Point mutations in a minibinder against Rhabditomorpha superoxide dismutase [Cu-Zn]

The target was superoxide dismutase [Cu-Zn] from Rhabditomorpha.

Target sequence: MKNRVILVLALLACTEAASEVIRARAYIFKAVEGQIPIELIGTIDFDQSGSFLKLNGSVSGLAAGKHGFHIHEKGDTGNGCLSAGSHYNPHKLSHGAPDDSNRHIGDLGNIESPASGDTAISVSDSLASLSGQYSIIGRSVVIHEKTDDLGRGNSDQSKTTGNAGARLACGTIGTI

Starting binder sequence: QSLLEEIIEAVEAAEGEGSFEEAYEKAKRLLYRDIMRALFKRNGGKIDITLEAFEKVNAEFMAGLEAEFEELLA

Predicted starting complex, target first:
Amino acid sequence: MKNRVILVLALLACTEAASEVIRARAYIFKAVEGQIPIELIGTIDFDQSGSFLKLNGSVSGLAAGKHGFHIHEKGDTGNGCLSAGSHYNPHKLSHGAPDDSNRHIGDLGNIESPASGDTAISVSDSLASLSGQYSIIGRSVVIHEKTDDLGRGNSDQSKTTGNAGARLACGTIGTI
Amino acid sequence: QSLLEEIIEAVEAAEGEGSFEEAYEKAKRLLYRDIMRALFKRNGGKIDITLEAFEKVNAEFMAGLEAEFEELLA
Repeated sequence: MKNRVILVLALLACTEAASEVIRARAYIFKAVEGQIPIELIGTIDFDQSGSFLKLNGSVSGLAAGKHGFHIHEKGDTGNGCLSAGSHYNPHKLSHGAPDDSNRHIGDLGNIESPASGDTAISVSDSLASLSGQYSIIGRSVVIHEKTDDLGRGNSDQSKTTGNAGARLACGTIGTI
Repeated sequence: QSLLEEIIEAVEAAEGEGSFEEAYEKAKRLLYRDIMRALFKRNGGKIDITLEAFEKVNAEFMAGLEAEFEELLA
């Protein structure tokens, strides 16, 4: 008990002390059912310092309002982003909000698009990582049609997809 | 129940089921749940958090965990 707790606390402190910056990028393409990605609509840059991951970028052409914003398990963006599979969930937990302990690694909440459709992306997370066994490198970002209910909806789908609806766009997360 | 008590329980549970890596991942999820909740509260519920704010709150939480753990060992 004491030794394992000491080791856990020491490792958490080491994660904070490490300030190496790791970078990645996803080019975001419009989803078109049955097709490979053709229309580039934006770019997301990933910057990680220790356990802090920041996503910065923009996408165009989104309807006004909130859109579910997730990392999906596969980097295959074919078939209108359906080939990306489900939310990245290596620990087999339920869908949740970014500040839940019971969430998918890929559960990054919502982005909000203004009426112009030119959506700035500025998302921070402490569990998704560009490094280690559960790295998101080679996986995908997917932007959804509807608001993610963050696991607080009144349906079974709230605990899996967040009721975020169809996939509007996606992109593979590559090293840079 | 304090964050440290939750972490101790998660680490103890992992001894019967899994590796040290599993205990570490559970502890990390608990720590960062509370850190991010604190940051979201300070930022009006928005997930646009700065690295500086994260580092400050993370350091506060780690210092608190160390102090509480030292009390348990006293």

All structures and all effects of mutations were computed predictions, not measurements.

The first step, Ile49Gln in the binder loop between helices 2 and 3, gave a far poorer predicted binder than the starting design. Ile49 had rested against target Phe52 and Ser124, while its backbone hydrogen-bonded to target Lys54 and Ser124. The variant could not be placed reliably, so its contacts were unknown, but a flexible polar chain may have fitted this spot badly.

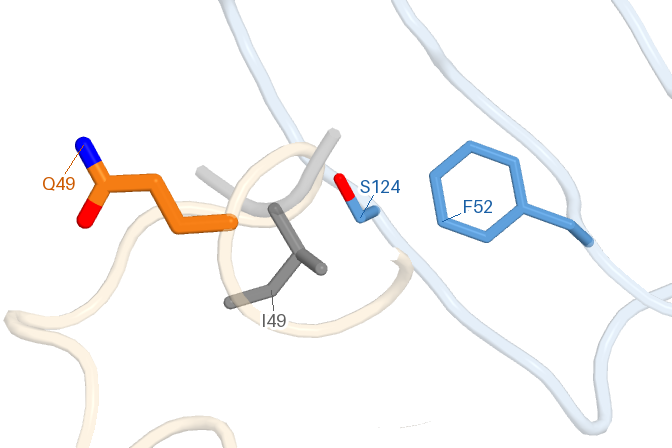
Ile49Gln overlaid on the earlier design's pose, with the old side chain in gray, the new one in orange and target Phe52 and Ser124 in blue. Each close-up shows one of several predicted models, with close polar atoms joined by dashes; the text follows the consensus of the predictions, so the two can differ.

Phe54Asp, in helix 3 of the binder, also produced a much poorer predicted binder. The phenylalanine ring had lain against target Phe52 and Ser126, and no dependable complex was obtained with aspartate. A short carboxylate is costly to remove from water and probably could not replace the packing between two aromatic rings.

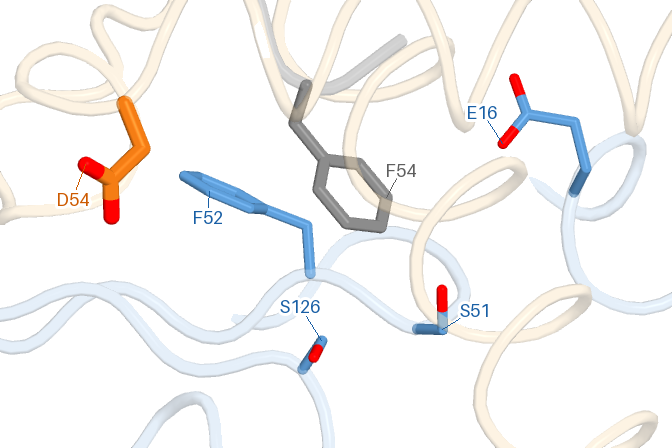
Phe54Asp superimposed on the earlier pose, with target Glu16, Ser51, Phe52 and Ser126.

With Phe54Asn at the same position, the design was again a far poorer predicted binder, and its placement on the target was uncertain. Asparagine is close to aspartate in size but neutral, which suggested that loss of the large ring mattered more than the added charge.

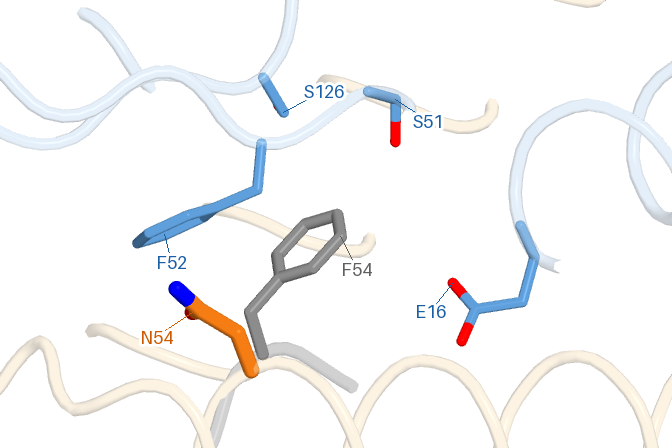
Phe54Asn laid onto the earlier pose, near target Glu16, Ser51, Phe52 and Ser126.

The next step, Ile49Lys in the binder loop, yielded a much poorer predicted binder, leaving the starting design as the running best. No trustworthy arrangement of the two chains emerged. Like glutamine, lysine is flexible and has a polar tip, and it may have settled poorly against target Phe52 and Ser124.

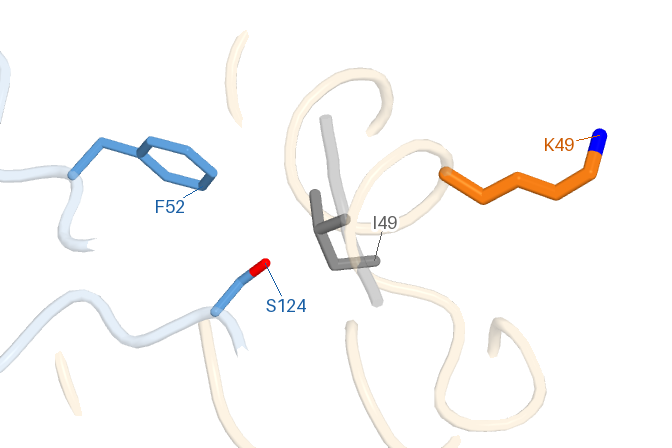
Ile49Lys overlaid on the earlier pose, beside target Phe52 and Ser124.

Lys28Met, in binder helix 2, made neither a better nor a poorer predicted binder and was not retained. Methionine touched the same target residues as lysine, Leu12 and Leu127, although a few contacts shifted elsewhere. The hydrocarbon part of lysine apparently supplied enough packing already, with little depending on its charge.

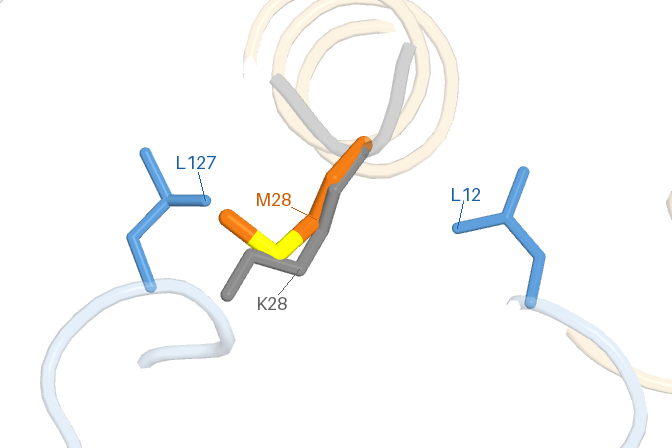
Lys28Met with target Leu12 and Leu127.

One turn along that helix, Tyr32Leu gave a comparable predicted binder, and the running best stood. Tyrosine had hydrogen-bonded to target Ser51 and contacted target Ser51, Ser126 and Leu127. Leucine still met both serines but gave up the hydrogen bond and the Leu127 contact, so neither seemed essential.

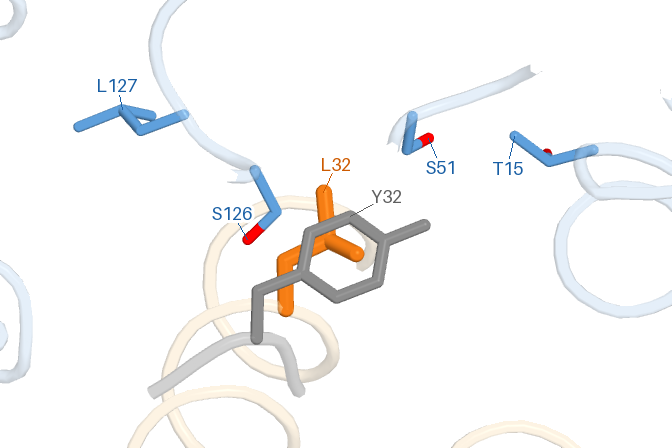
Tyr32Leu among target Thr15, Ser51, Ser126 and Leu127.

Glu66Met, in binder helix 3, produced a far better predicted binder, which became the running best. Glutamate had made no consistent contact with the target, whereas methionine packed against Leu9 on the target's N-terminal helix. Covering this leucine with a pliable nonpolar side chain, and removing a nearby charge, plausibly explained the gain. It came despite the loss of contacts between binder Glu25, Asn58 and Leu65 and target Tyr134, Glu16 and Leu9, respectively.

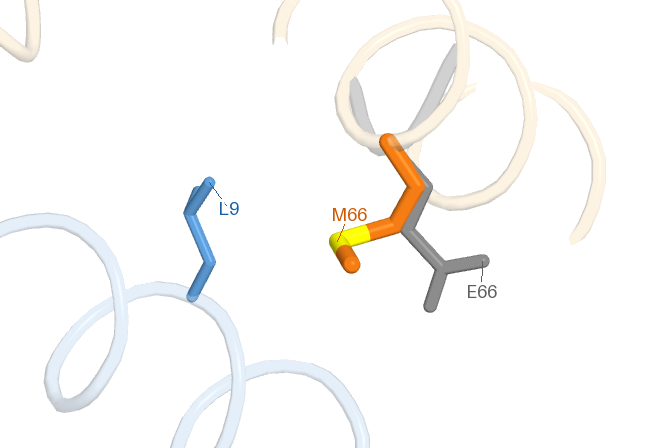
Glu66Met beside target Leu9.

On that background, Leu31Phe in binder helix 2 gave a better predicted binder and was carried forward with Met66. Both side chains contacted target Leu12, but the larger ring may have covered it more fully. Nearby, binder Tyr24 gained a contact with target Val8 and lost its hydrogen bond to target Thr15, while binder Glu25 came against target His91. These adjustments could also have contributed.

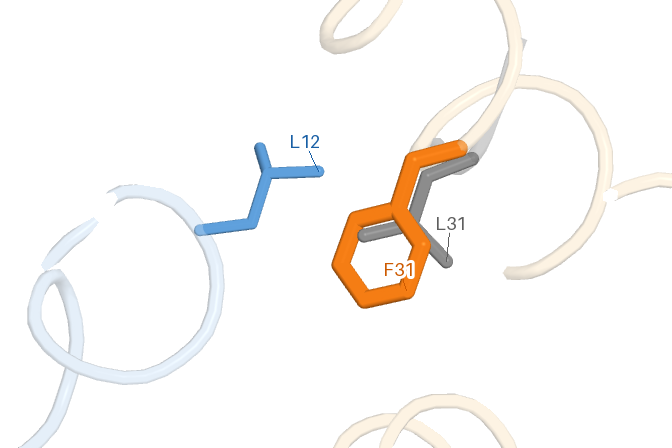
Leu31Phe next to target Leu12.

The loop mutation Ile49His left the design about as good a predicted binder as the running best and was not kept. Histidine preserved the packing and backbone hydrogen bond with target Ser124, but not the interactions with target Phe52 and Lys54. New polar contacts may have compensated: binder Arg29 hydrogen-bonded to target His91 and the backbone of target Arg103, and binder Arg37 formed a salt bridge with target Asp99. A compact ring thus seemed acceptable where glutamine and lysine had not been, although those were tried on the starting design.

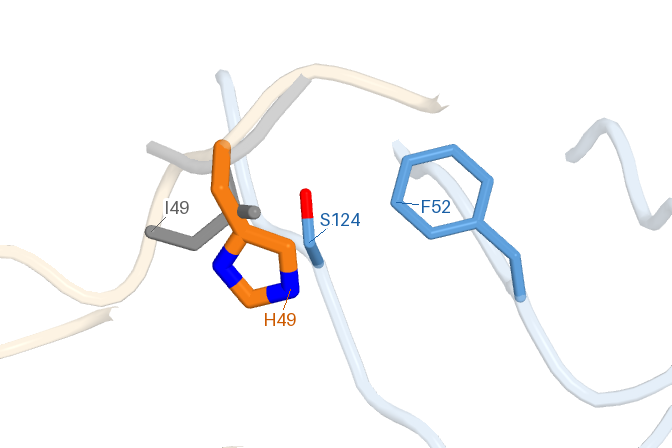
Ile49His with target Phe52 and Ser124.

A far poorer predicted binder resulted from Arg29Ile, in binder helix 2. Arginine had extended across target Leu93, Ser101 and Leu127, and isoleucine reached only the latter two. This loop-rich surface probably favored a long side chain with a polar end over a short, branched, nonpolar one. Arginine was retained.

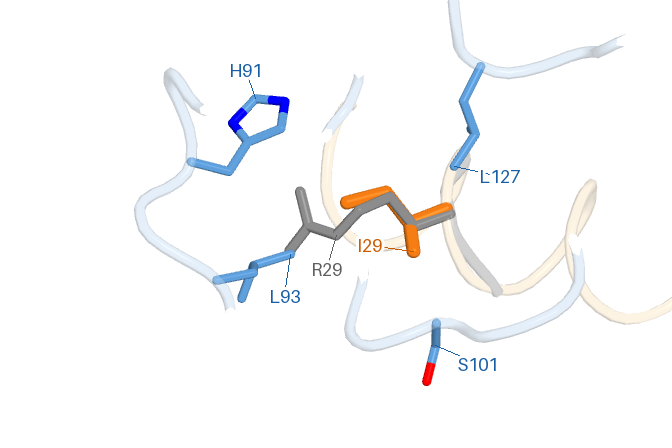
Arg29Ile near target His91, Leu93, Ser101 and Leu127.

Phe54Tyr, in binder helix 3, gave an essentially equivalent predicted binder and did not replace the running best. Tyrosine kept the contacts with target Phe52 and Ser126, lost the one with target Glu16, and added packing and a hydrogen bond to target Ser51. Together with the aspartate and asparagine variants, this pointed to the ring as the useful feature, with no net benefit from the hydroxyl.

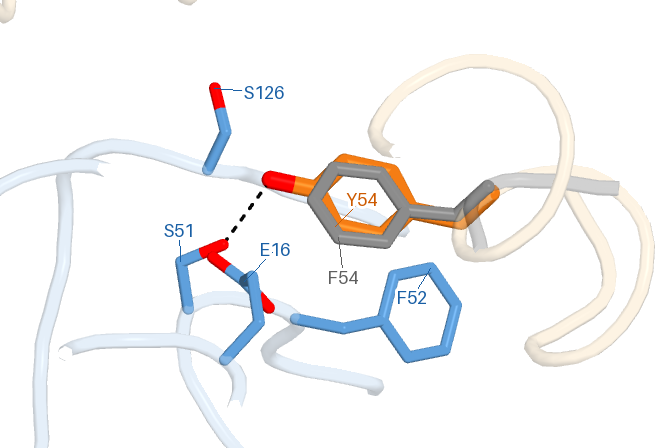
Phe54Tyr among target Glu16, Ser51, Phe52 and Ser126.

After Arg33Val in binder helix 2, the design was a much poorer predicted binder and was set aside. Arginine had lain against target Asp100 and Ser101, but the valine variant had no well-defined position on the target. Both length and positive charge were likely useful beside this acidic loop, and valine offered neither.

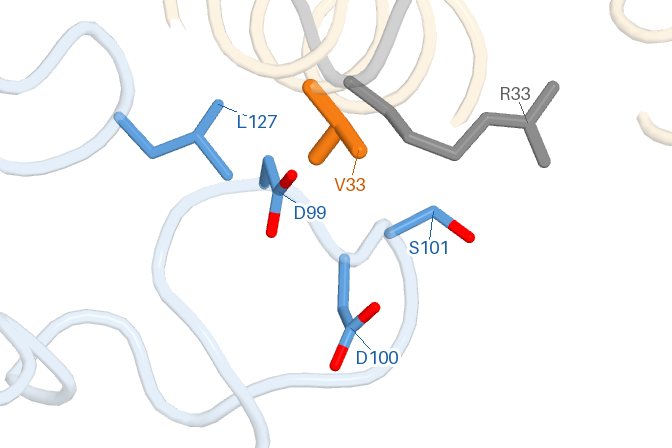
Arg33Val superimposed on the earlier pose, with target Asp99, Asp100, Ser101 and Leu127.

Met62Val, in binder helix 3, likewise made a far poorer predicted binder. Methionine had spanned target Leu12 and Ala13, whereas valine touched only Ala13. Further away, binder Ser19 lost its hydrogen bonds to target Arg4, and binder Tyr24 parted from target Val8. Valine's shorter reach and weaker preference for helices may have loosened the fit along the target helix.

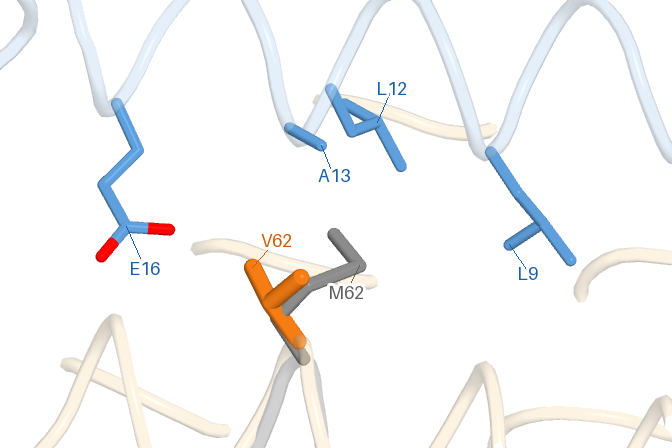
Met62Val with target Leu9, Leu12, Ala13 and Glu16.

The following step, Met36Arg in binder helix 2, gave a poorer predicted binder and was not adopted. Methionine had contacted target Asp99 and Ser126. Arginine instead leaned on target Pro98 and hydrogen-bonded to its backbone, but also came close to target Arg103. Repulsion between the positive charges, along with the lost packing, probably outweighed the new bond.

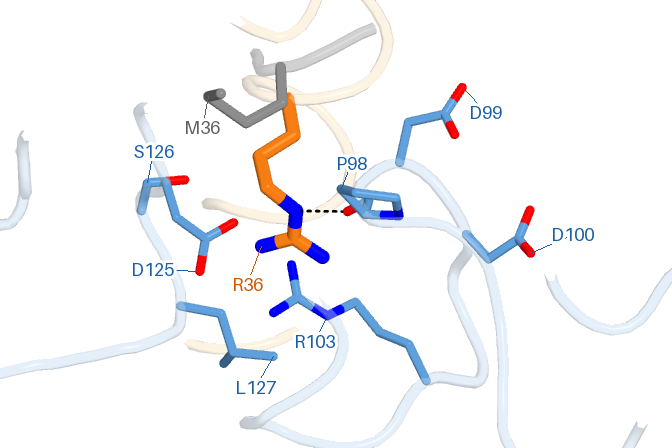
Met36Arg amid target Pro98, Asp99, Asp100, Arg103, Asp125, Ser126 and Leu127.

Ser19Gln, at the start of binder helix 2, led to a much poorer predicted binder. In the running best, serine had hydrogen-bonded to target Arg4 through both its side chain and its backbone. The variant's pose was too uncertain to interpret. Glutamine may have been too long for that geometry, or less able than serine to cap the helix.

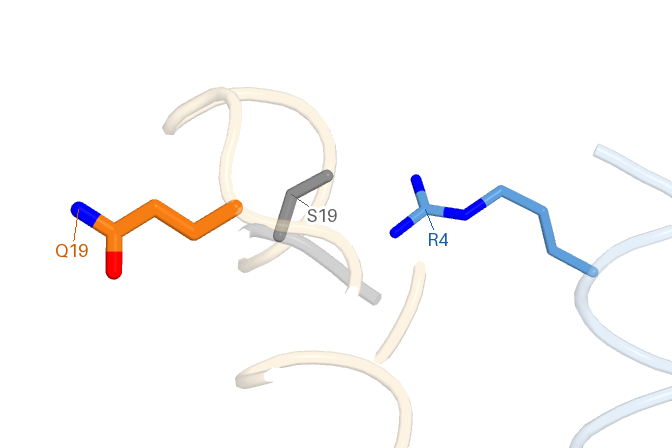
Ser19Gln laid onto the earlier pose, beside target Arg4.

With Asn58His in binder helix 3, the design became a poorer predicted binder, so the running best was unchanged. Histidine kept asparagine's contact with target Glu16 and added a hydrogen bond to the backbone of target Leu12. However, the bonds from binder Ser19 to target Arg4 disappeared, as did the contact of binder Tyr24 with target Val8. The bulkier ring may have shifted the target helix at the expense of these distant interactions.

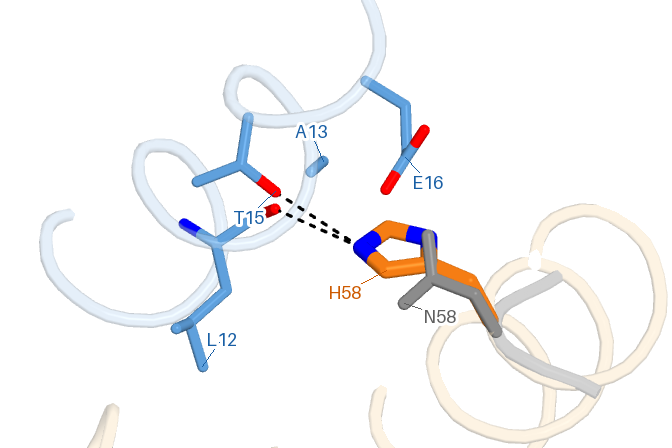
Asn58His near target Leu12, Ala13, Thr15 and Glu16.

Ile47Gln, in the binder loop, yielded a better predicted binder and joined Phe31 and Met66 in the running best. Isoleucine had packed against target Val123, with its backbone hydrogen-bonded to target Ser124. Glutamine kept these interactions, reached target Pro98, and added side-chain hydrogen bonds to the backbone of target Leu108 and Ser124. Its amide presumably suited the available backbone groups of these strands well enough to offset two losses at binder Asp48, a salt bridge to target Lys54 and a hydrogen bond to target Ser122.

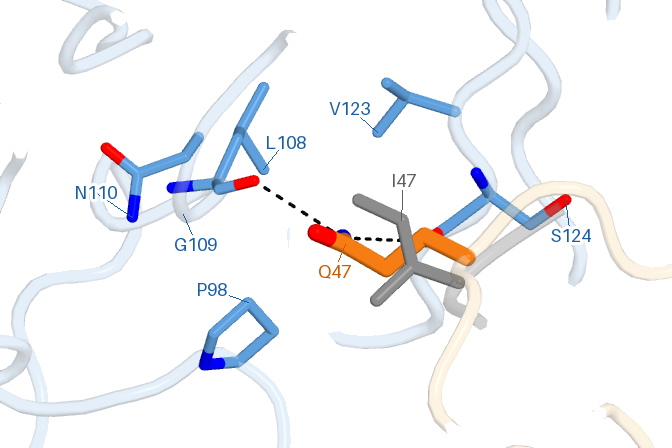
Ile47Gln with target Pro98, Leu108, Gly109, Asn110, Val123 and Ser124.

Arg29Asn, in binder helix 2, produced a poorer predicted binder and was not kept. Asparagine contacted target Ser101 and hydrogen-bonded to its backbone, but lacked arginine's contacts with target Leu93 and Leu127. Neighboring binder residues Glu25, Tyr32 and Met36 each lost a contact too, though Met36 gained another. Both replacements of Arg29 fell short of target Leu93, consistent with a need for length here.

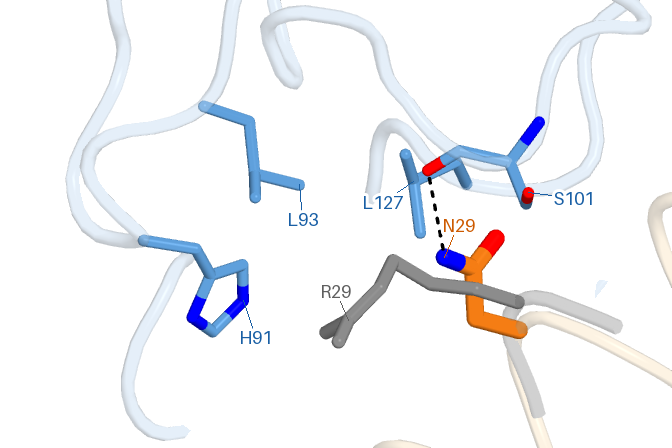
Arg29Asn beside target His91, Leu93, Ser101 and Leu127.

The best design overall combined Leu31Phe, Ile47Gln and Glu66Met, and it was a far better predicted binder than the starting design.

Final binder sequence: QSLLEEIIEAVEAAEGEGSFEEAYEKAKRLFYRDIMRALFKRNGGKQDITLEAFEKVNAEFMAGLMAEFEELLA

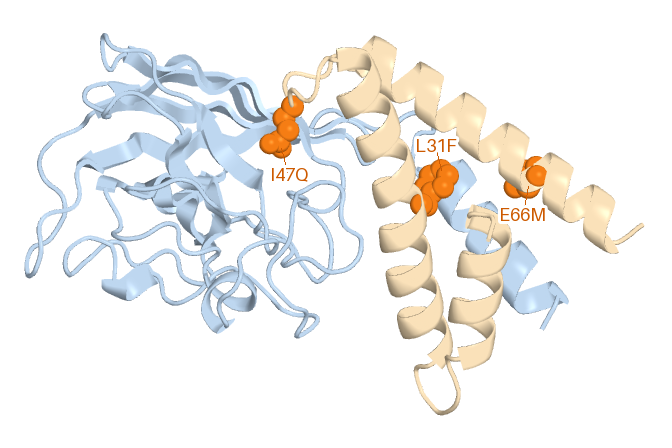
The whole final complex, with the target in pale blue, the binder in pale orange and the side chains that differ from the start as orange spheres.

Along the target's N-terminal helix, the predictions favored large nonpolar binder side chains: methionine at position 66 against target Leu9, phenylalanine at 31 against target Leu12, and methionine at 62 across target Leu12 and Ala13. They also favored a small hydrogen-bonding serine at binder position 19, facing target Arg4. At the target's strands, they preferred an aromatic ring at binder position 54 against target Phe52, isoleucine or histidine at 49 beside target Ser124, and glutamine at 47 to bond with the target backbone. Facing the target's loops, arginine was preferred at binder positions 29 and 33, while positions 28 and 32 each tolerated a nonpolar replacement.

The predictions disfavored shortening binder residues 29, 33 or 62, placing small polar groups at 54, and placing long, flexible polar chains at 19 or 49. They also argued against arginine at binder position 36, close to target Arg103, and histidine at 58. In both cases, a new hydrogen bond came with lost packing and a poorer predicted binder.